Refining a minibinder against a lytic transglycosylase domain protein

The starting design is a helical minibinder of 76 residues that lays its second and third helices against a lytic transglycosylase domain-containing protein from Gammaproteobacteria. Every structure and binding outcome here comes from computation, not from experiment.

Target sequence: MDMQQRLAHFLADPAERLDLLTRVHQQASELNLPPELVLSVIEVESTFDRYAISRVGAQGLMQVMPFWKDEIGRGDDNLTDTPTNLRYGCHILRFYLDREHQNLNRALAAYNGSSGSLRYPNKVRAAWENHWRTAPLDW

Starting binder sequence: METERERRIREEVVKRLPKKMEYVKRIAEENGITDEREIRRLVSNALYNVFKELSKKYGVPVIFVWHAFMSYLNSQ

In silico complex, binder last:
């Protein structure tokens, strides 16, 4: 299954798709995350709109809240810059996975700020199952 | 289950929000900012300042204040 073709539903420019897939793969690999999980989070958070900003100020592809700049980055970082946003989002996801002892549902709920609810985890897992998985899920 | 500390912090965030939103609106108007994305950046900065203030007041990480705030939003 060609990830370029799957991503075309969201991004029309082939060069942009290749750049995004390359960066997702790099960041996910560095942090021992499935790239398909990261793509699923991006879909649910922003539908691949790198300029998305929520009503409470979450920014970019992975909808990173700016307070994370003081936790894991620098205050002058631009969270709508794709490489920067992916670095933050993947680190945050890894942080919650480790804190929740690799429990994906709890980590995803915490990522979204909705601990105790399966609504967000179910959305991400549905995106993974329906759009991004390349093999049977073992998560 | 929300602890007493989480509840106090959540209530303080909620109490400070209206004035911060009014400030954001005033700044946007004064600077001719009409783009919704840029207004949301101003909101984000205002919220972050509230989180930092309460983090310092209660001796907790900013992330703890954010989680307390998000539990309020999710209960609306």
């Amino acid at each position: 299954m060609d990830m370029q073709q799957r991503l075309a539903h969201f991004l029309a420019d082939p060069a942009e798709r290749l750049d995004l897939l390359t960066r997702v793969h790099q960041q996910a690999s560095e942090l021992n995350l499935p790239p398909e999980l990261v793509l699923s989070v991006i879909e649910v958070e922003s539908t691949f709109d790198r300029y998305a900003i929520s009503r409470v100020g979450a920014q970019g592809l992975m909808q990173v809240m700016p307070f994370w700049k003081d936790e894991i980055g620098r205050g002058d970082d631009n969270l709508t810059d794709t490489p920067t946003n992916l670095r933050y989002g993947c680190h945050i996801l890894r942080f919650y996975l480790d804190r929740e002892h690799q429990n994906l549902n709890r980590a995803l709920a915490a990522y979204n700020g909705s601990s105790g609810s399966l609504r967000y985890p179910n959305k991400v897992r549905a995106a993974w199952e329906n759009h991004w998985r390349t093999a049977p899920l073992d998560w | 289950m929300e602890t007493e500390r989480e509840r106090r912090i959540r209530e303080e965030v909620v109490k400070r929000l209206p004035k911060k939103m009014e400030y954001v609106k005033r700044i946007a108007e004064e600077n001719g900012i009409t783009d919704e994305r840029e207004i949301r950046r101003l909101v984000s900065n205002a919220l972050y300042n509230v989180f930092k203030e309460l983090s310092k007041k209660y001796g907790v990480p900013v992330i703890f204040v954010w989680h307390a705030f998000m539990s309020y939003l999710n209960s609306q």

The binder's helix 2 follows a target loop from D49 to G57 and reaches the target's F67 and D70. Helix 3 covers the target's nonpolar M65, F67, W68 and F95, then continues past Y96 to a loop around G113. Each new design mutates the template, meaning the best binder so far, and mutation positions always refer to the binder.

The first design changes N to Y at position 74, in helix 3, where asparagine hydrogen bonds to the backbone of target G113 and touches S114. The modelled interaction stays about the same, and the template keeps N74. Tyrosine hydrogen bonds to target N112 instead, so it probably trades one polar attachment for another of similar value.

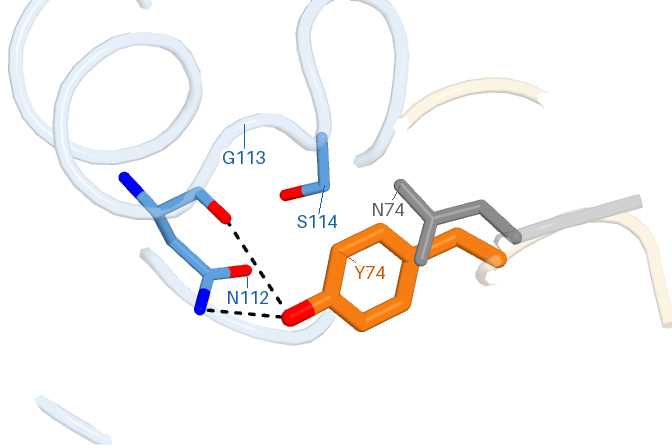
N to Y at position 74 beside target N112, G113 and S114, with the old side chain gray, the new one orange and target residues blue. Dashes in these pictures mark polar contacts in a single prediction; the text goes by what most predictions agree on, which may be fewer bonds.

Next comes I to T at position 63, a helix 3 residue resting against target F67, W68 and F95. Predicted stability hardly moves, so isoleucine stays. Threonine keeps target F67 and W68 but loses F95. Elsewhere, binder S71 gains a backbone hydrogen bond to target G113, while binder R37 loses its salt bridge to target D49. These changes may roughly cancel.

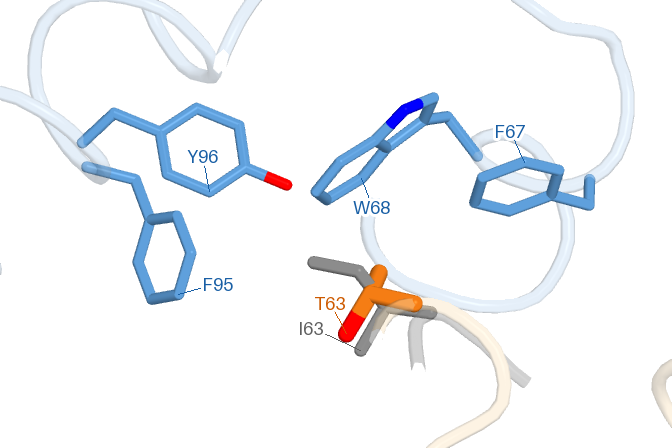
I to T at position 63, with target F67, W68, F95 and Y96.

Another design combines L to M at position 47, V to S at position 62 and H to F at position 67. The leucine touches target V56, the valine touches target F67, and the histidine hydrogen bonds to target Y96. The modelled interaction gets much weaker, and the design is set aside. The binder has no reliable placement. Losing the histidine's hydrogen bond could matter, but the mutations cannot be judged separately.

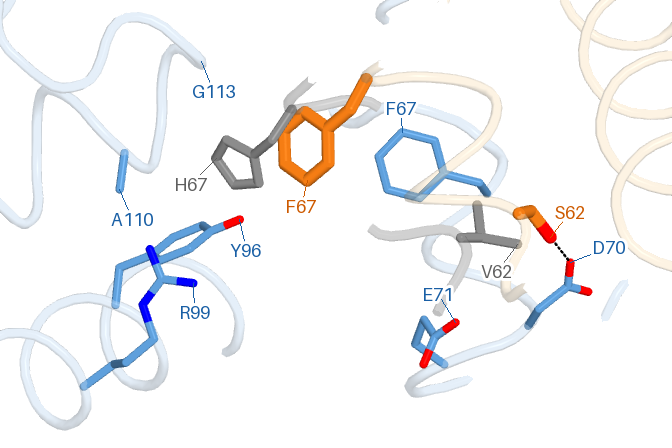
H to F at position 67 and V to S at position 62, with target residues including F67, D70 and Y96.

On its own, V to K at position 62 replaces the helix 3 valine that leans on target F67. This is predicted to stabilize the complex greatly, and the design becomes the template. Lysine preserves that contact and adds a salt bridge to target D70. It probably suits the site because its hydrocarbon stem can cover the ring while its positive tip reaches the neighboring acid.

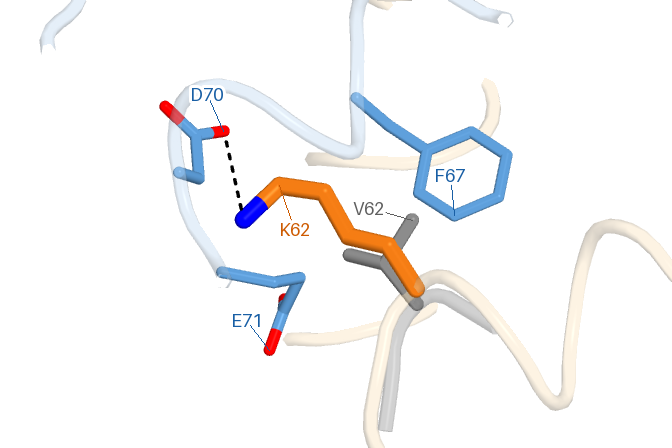
V to K at position 62, with target F67, D70 and E71.

The next design makes K to Y at position 62, F to R at position 69 and N to R at position 74. In the template, these helix 3 residues meet target F67 and D70, target V56, and target G113 and S114, respectively. A large destabilization is predicted, so none is kept. The model cannot settle on a bound arrangement. Plausible costs include removing the salt bridge and placing a charge against nonpolar target V56.

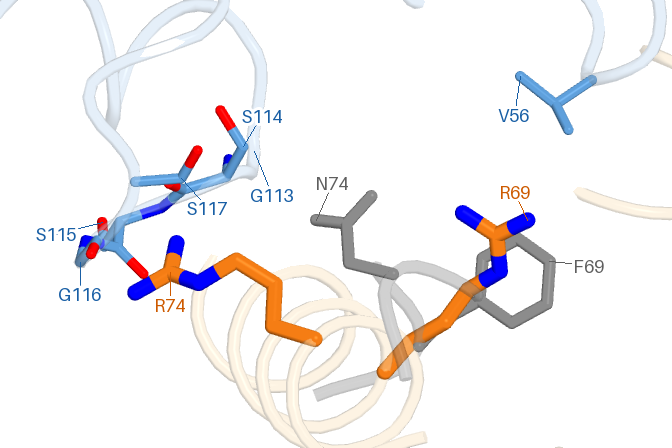
N to R at position 74 and F to R at position 69, overlaid on the template's pose near target V56 and G113 to S117.

In helix 2, one design brings together R to K at position 37, R to E at position 40 and F to Y at position 51. Binder R37 pairs with target D49, binder R40 hydrogen bonds to the backbone of target I53 near the like-charged R55, and binder F51 touches target F67. The modelled interaction becomes far weaker, leaving the template as it is. A negative charge near target R55 might seem attractive, but the docking is too uncertain to reveal what any of these mutations does.

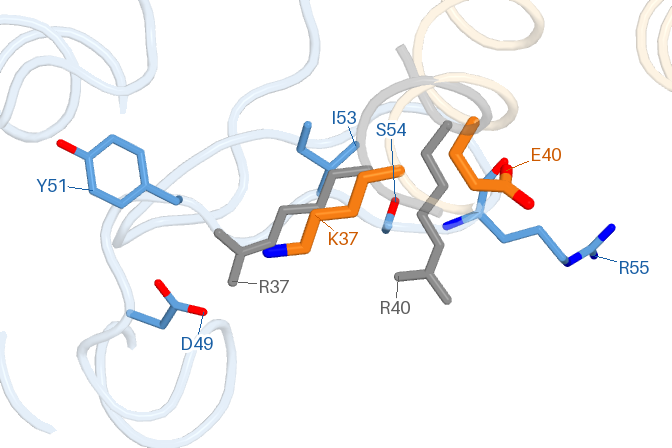
R to E at position 40 and R to K at position 37, with target D49, Y51, I53, S54 and R55.

A different combination is R to F at position 40, L to H at position 47 and H to F at position 67. The old residues contact the target at I53 to R55, at V56, and at Y96 and A110, respectively. Together the mutations are predicted to destabilize the complex severely, and they are dropped. No dependable binding geometry emerges. Both designs with phenylalanine at binder position 67 fare poorly, though neither isolates it, and a polar histidine beside target V56 could also be costly.

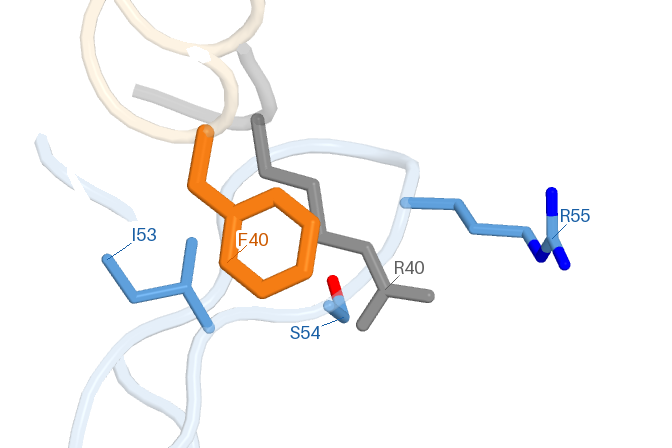
R to F at position 40, overlaid on the template's pose beside target I53, S54 and R55.

Now F to Y at position 51 is tested alone, adding a hydroxyl to the ring that touches target F67. The result is a much weaker modelled interaction, so phenylalanine remains. Tyrosine still meets target F67, but binder I63 loses contact with target F95. The hydroxyl may be hard to accommodate and shift the packing. This mutation could be enough to explain the earlier combination containing it.

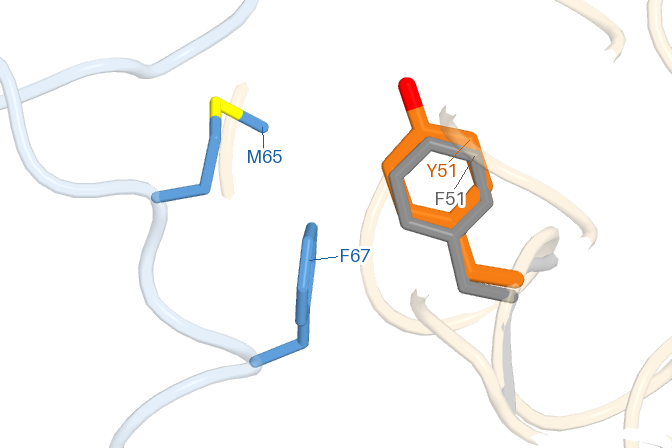
F to Y at position 51, with target M65 and F67.

The following design carries I to E at position 27, R to N at position 40 and W to F at position 66. The isoleucine, in helix 1, has no steady target contact. The arginine lies along target I53 to R55, and the tryptophan, in helix 3, covers target M65, F67, N112 and G113. The modelled interaction gets stronger, and all three mutations enter the template. Asparagine keeps the backbone hydrogen bond to target I53 without putting a positive charge beside R55. Phenylalanine retains the tryptophan's partners except target N112. Binder R37 also gains a hydrogen bond to the backbone of target Y51, and binder Y48 reaches target P66. Less repulsion and a closer fit are both plausible, but no single mutation can take the credit.

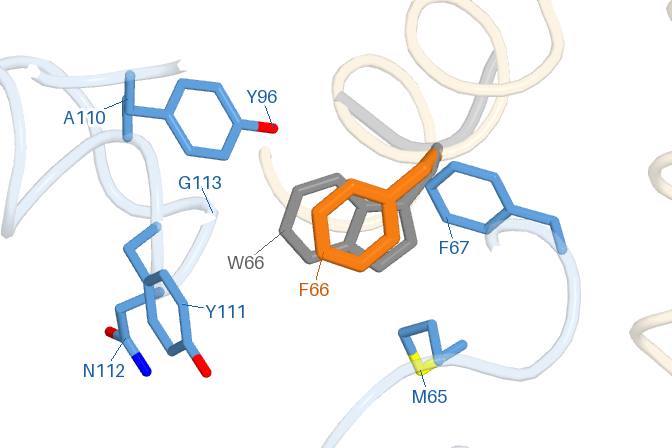
W to F at position 66, with target residues including M65, F67, N112 and G113.

With S to Y at position 44, a ring replaces a small helix 2 residue that hydrogen bonds to target Q59 and the backbone of G57. The complex is predicted to be far less stable, and serine is retained. The binder can no longer be placed with confidence. Most likely, the helix runs too close to the target loop here to admit a tyrosine.

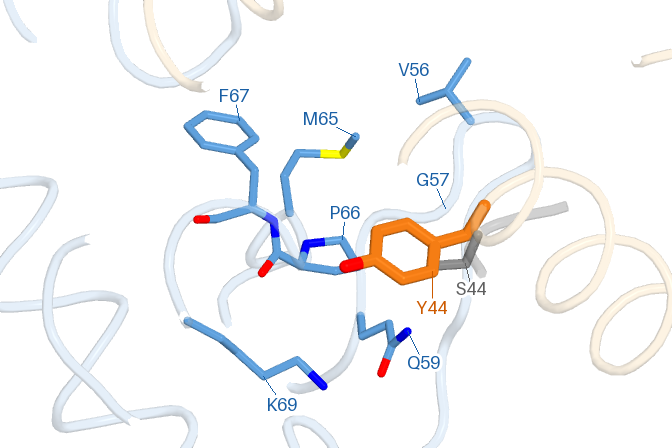
S to Y at position 44, overlaid on the template's pose among target residues including G57, Q59 and M65.

One helical turn along, Y to G at position 48 removes a side chain that lies against target P66, F67 and D70 and hydrogen bonds to D70. The modelled interaction weakens sharply, so tyrosine stays. Glycine makes no lasting contact, binder S44 loses its bond to target Q59, and binder K62 loses a salt bridge it makes with target E71 in the template. The tyrosine thus appears to support its neighbors, and glycine may also loosen the helix.

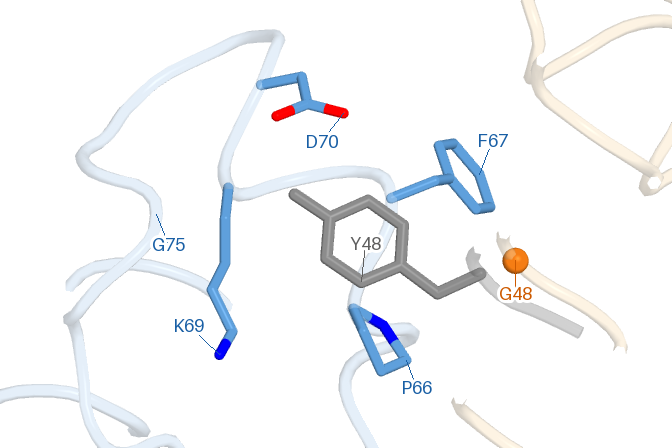
Y to G at position 48, with target residues including P66, F67, K69 and D70.

Near the end of helix 3, L to A at position 73 shortens a residue that only grazes target V56. Predicted binding is essentially unchanged, as is the template. Alanine has no steady partner. Small shifts elsewhere seem to offset each other: binder M21, for example, gains contact with target V56 as binder L47 loses it.

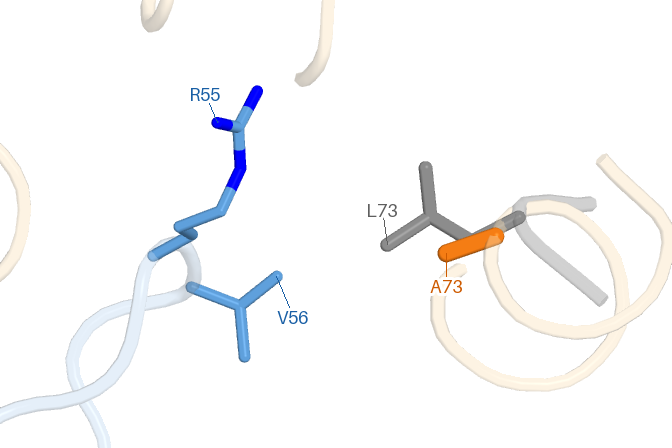
L to A at position 73, with target R55 and V56.

In helix 1, E to K at position 12 reverses the charge of a residue with no regular target contact. The mutation is predicted to stabilize the complex and is carried forward. Lysine makes no steady contact either, and binder I63 loses its contact with target F67, so the contacts do not explain the gain.

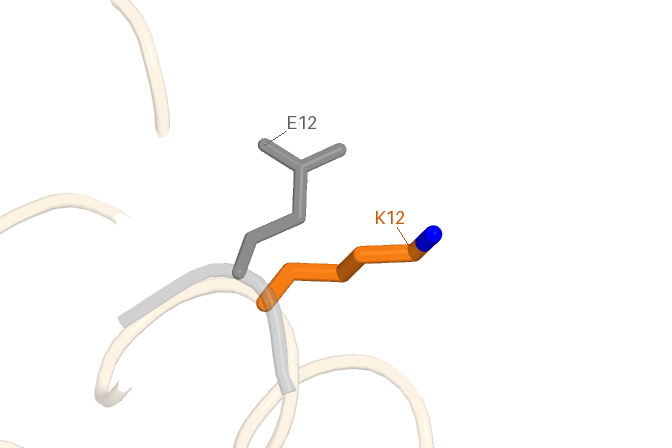
E to K at position 12, with no target residue close enough to be drawn.

Back in helix 3, a design joins I to W at position 63, F to I at position 66 and M to H at position 70. The isoleucine sits against target W68, F95 and Y96, the phenylalanine against target M65, F67 and G113, and the methionine against target G113. The modelled interaction gets much weaker, and the template stands. With no trustworthy bound structure, one can only infer that reshaping these neighboring side chains together spoils a close nonpolar fit.

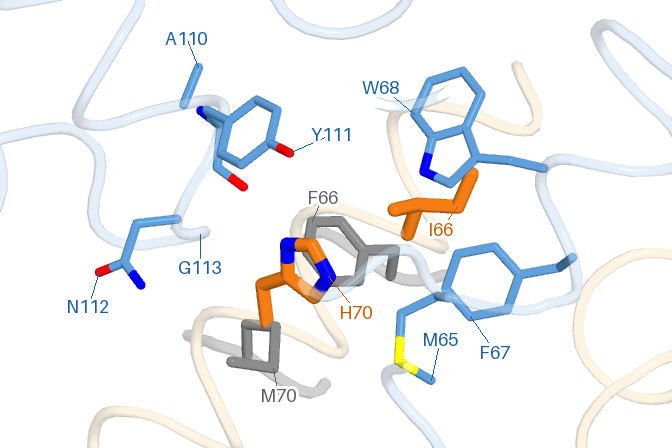
F to I at position 66 and M to H at position 70, with target residues including M65, F67, W68 and G113.

The mutation K to R at position 52 alters a helix 2 residue that just brushes target D70. It has no appreciable effect on predicted stability and is not adopted. Arginine does form a salt bridge with target D70, but perhaps adds little because binder K62 and Y48 already engage that acid.

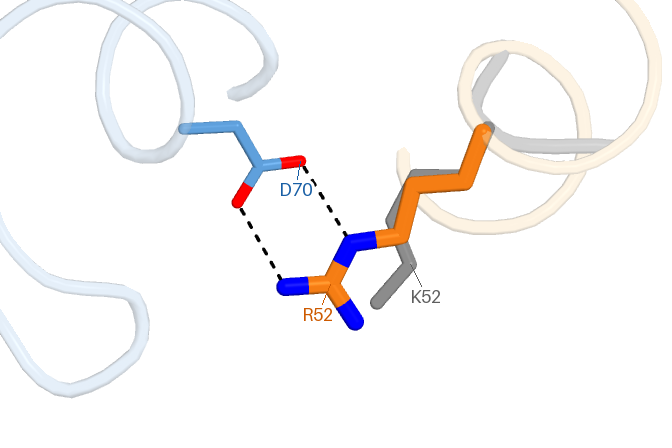
K to R at position 52, with target D70.

Another design makes L to V at position 73, where leucine lightly touches target R55 and V56. The modelled interaction is about as strong as before, and leucine is kept. Valine rests against target V56. Since alanine is tolerated too, this position probably contributes little.

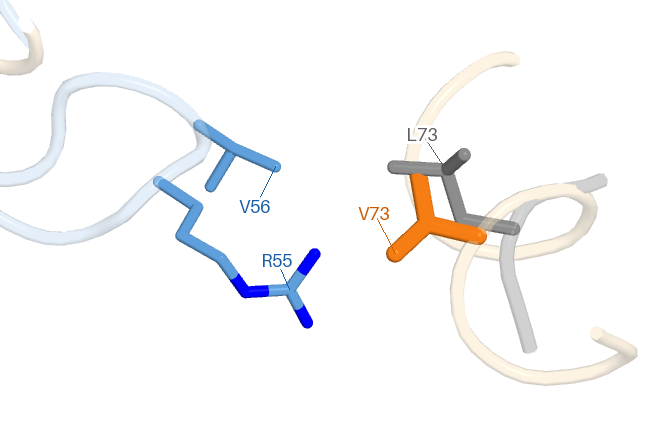
L to V at position 73, with target R55 and V56.

The best design overall carries E to K at position 12, I to E at position 27, R to N at position 40, V to K at position 62 and W to F at position 66. Its modelled interaction is far stronger than that of the starting design, and its interface is predicted with confidence.

Final binder sequence: METERERRIREKVVKRLPKKMEYVKREAEENGITDEREINRLVSNALYNVFKELSKKYGVPKIFVFHAFMSYLNSQ

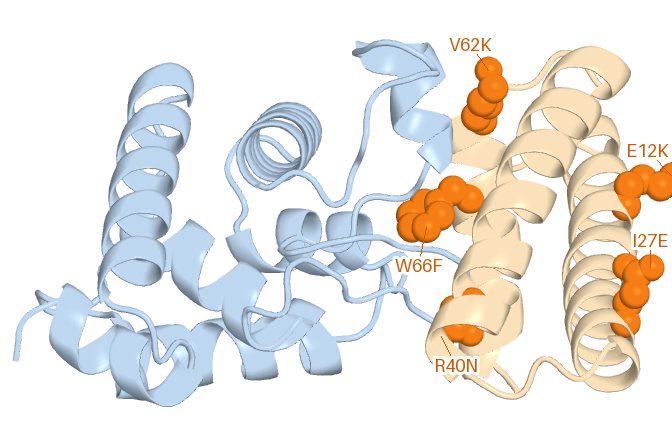
The final complex, with the target pale blue, the binder pale orange and side chains that differ from the start as orange spheres.

The predictions favor a binder that surrounds target F67 and its nonpolar neighbors with aromatic rings, supplied by binder Y48, F51 and F66. The clearest single gain comes from lysine at position 62, which touches that same target ring while reaching the acidic D70 and E71. Along the target's D49 to Q59 stretch, the favored design uses a positive R37, a neutral, hydrogen-bonding N40 and a small, polar S44, while nonpolar binder L47 and F69 cover target V56. It also keeps binder H67 bonded to target Y96, although the roles of positions 37, 40, 47, 66, 67 and 69 are never tested singly.

Binder positions 52, 63, 73 and 74 tolerate the single substitutions tried, and lysine at position 12 helps for reasons that remain unclear. The predictions argue against a bulky ring at position 44, removal of the side chain at position 48 and an added hydroxyl at position 51, and they suggest caution about replacing several packing residues at once.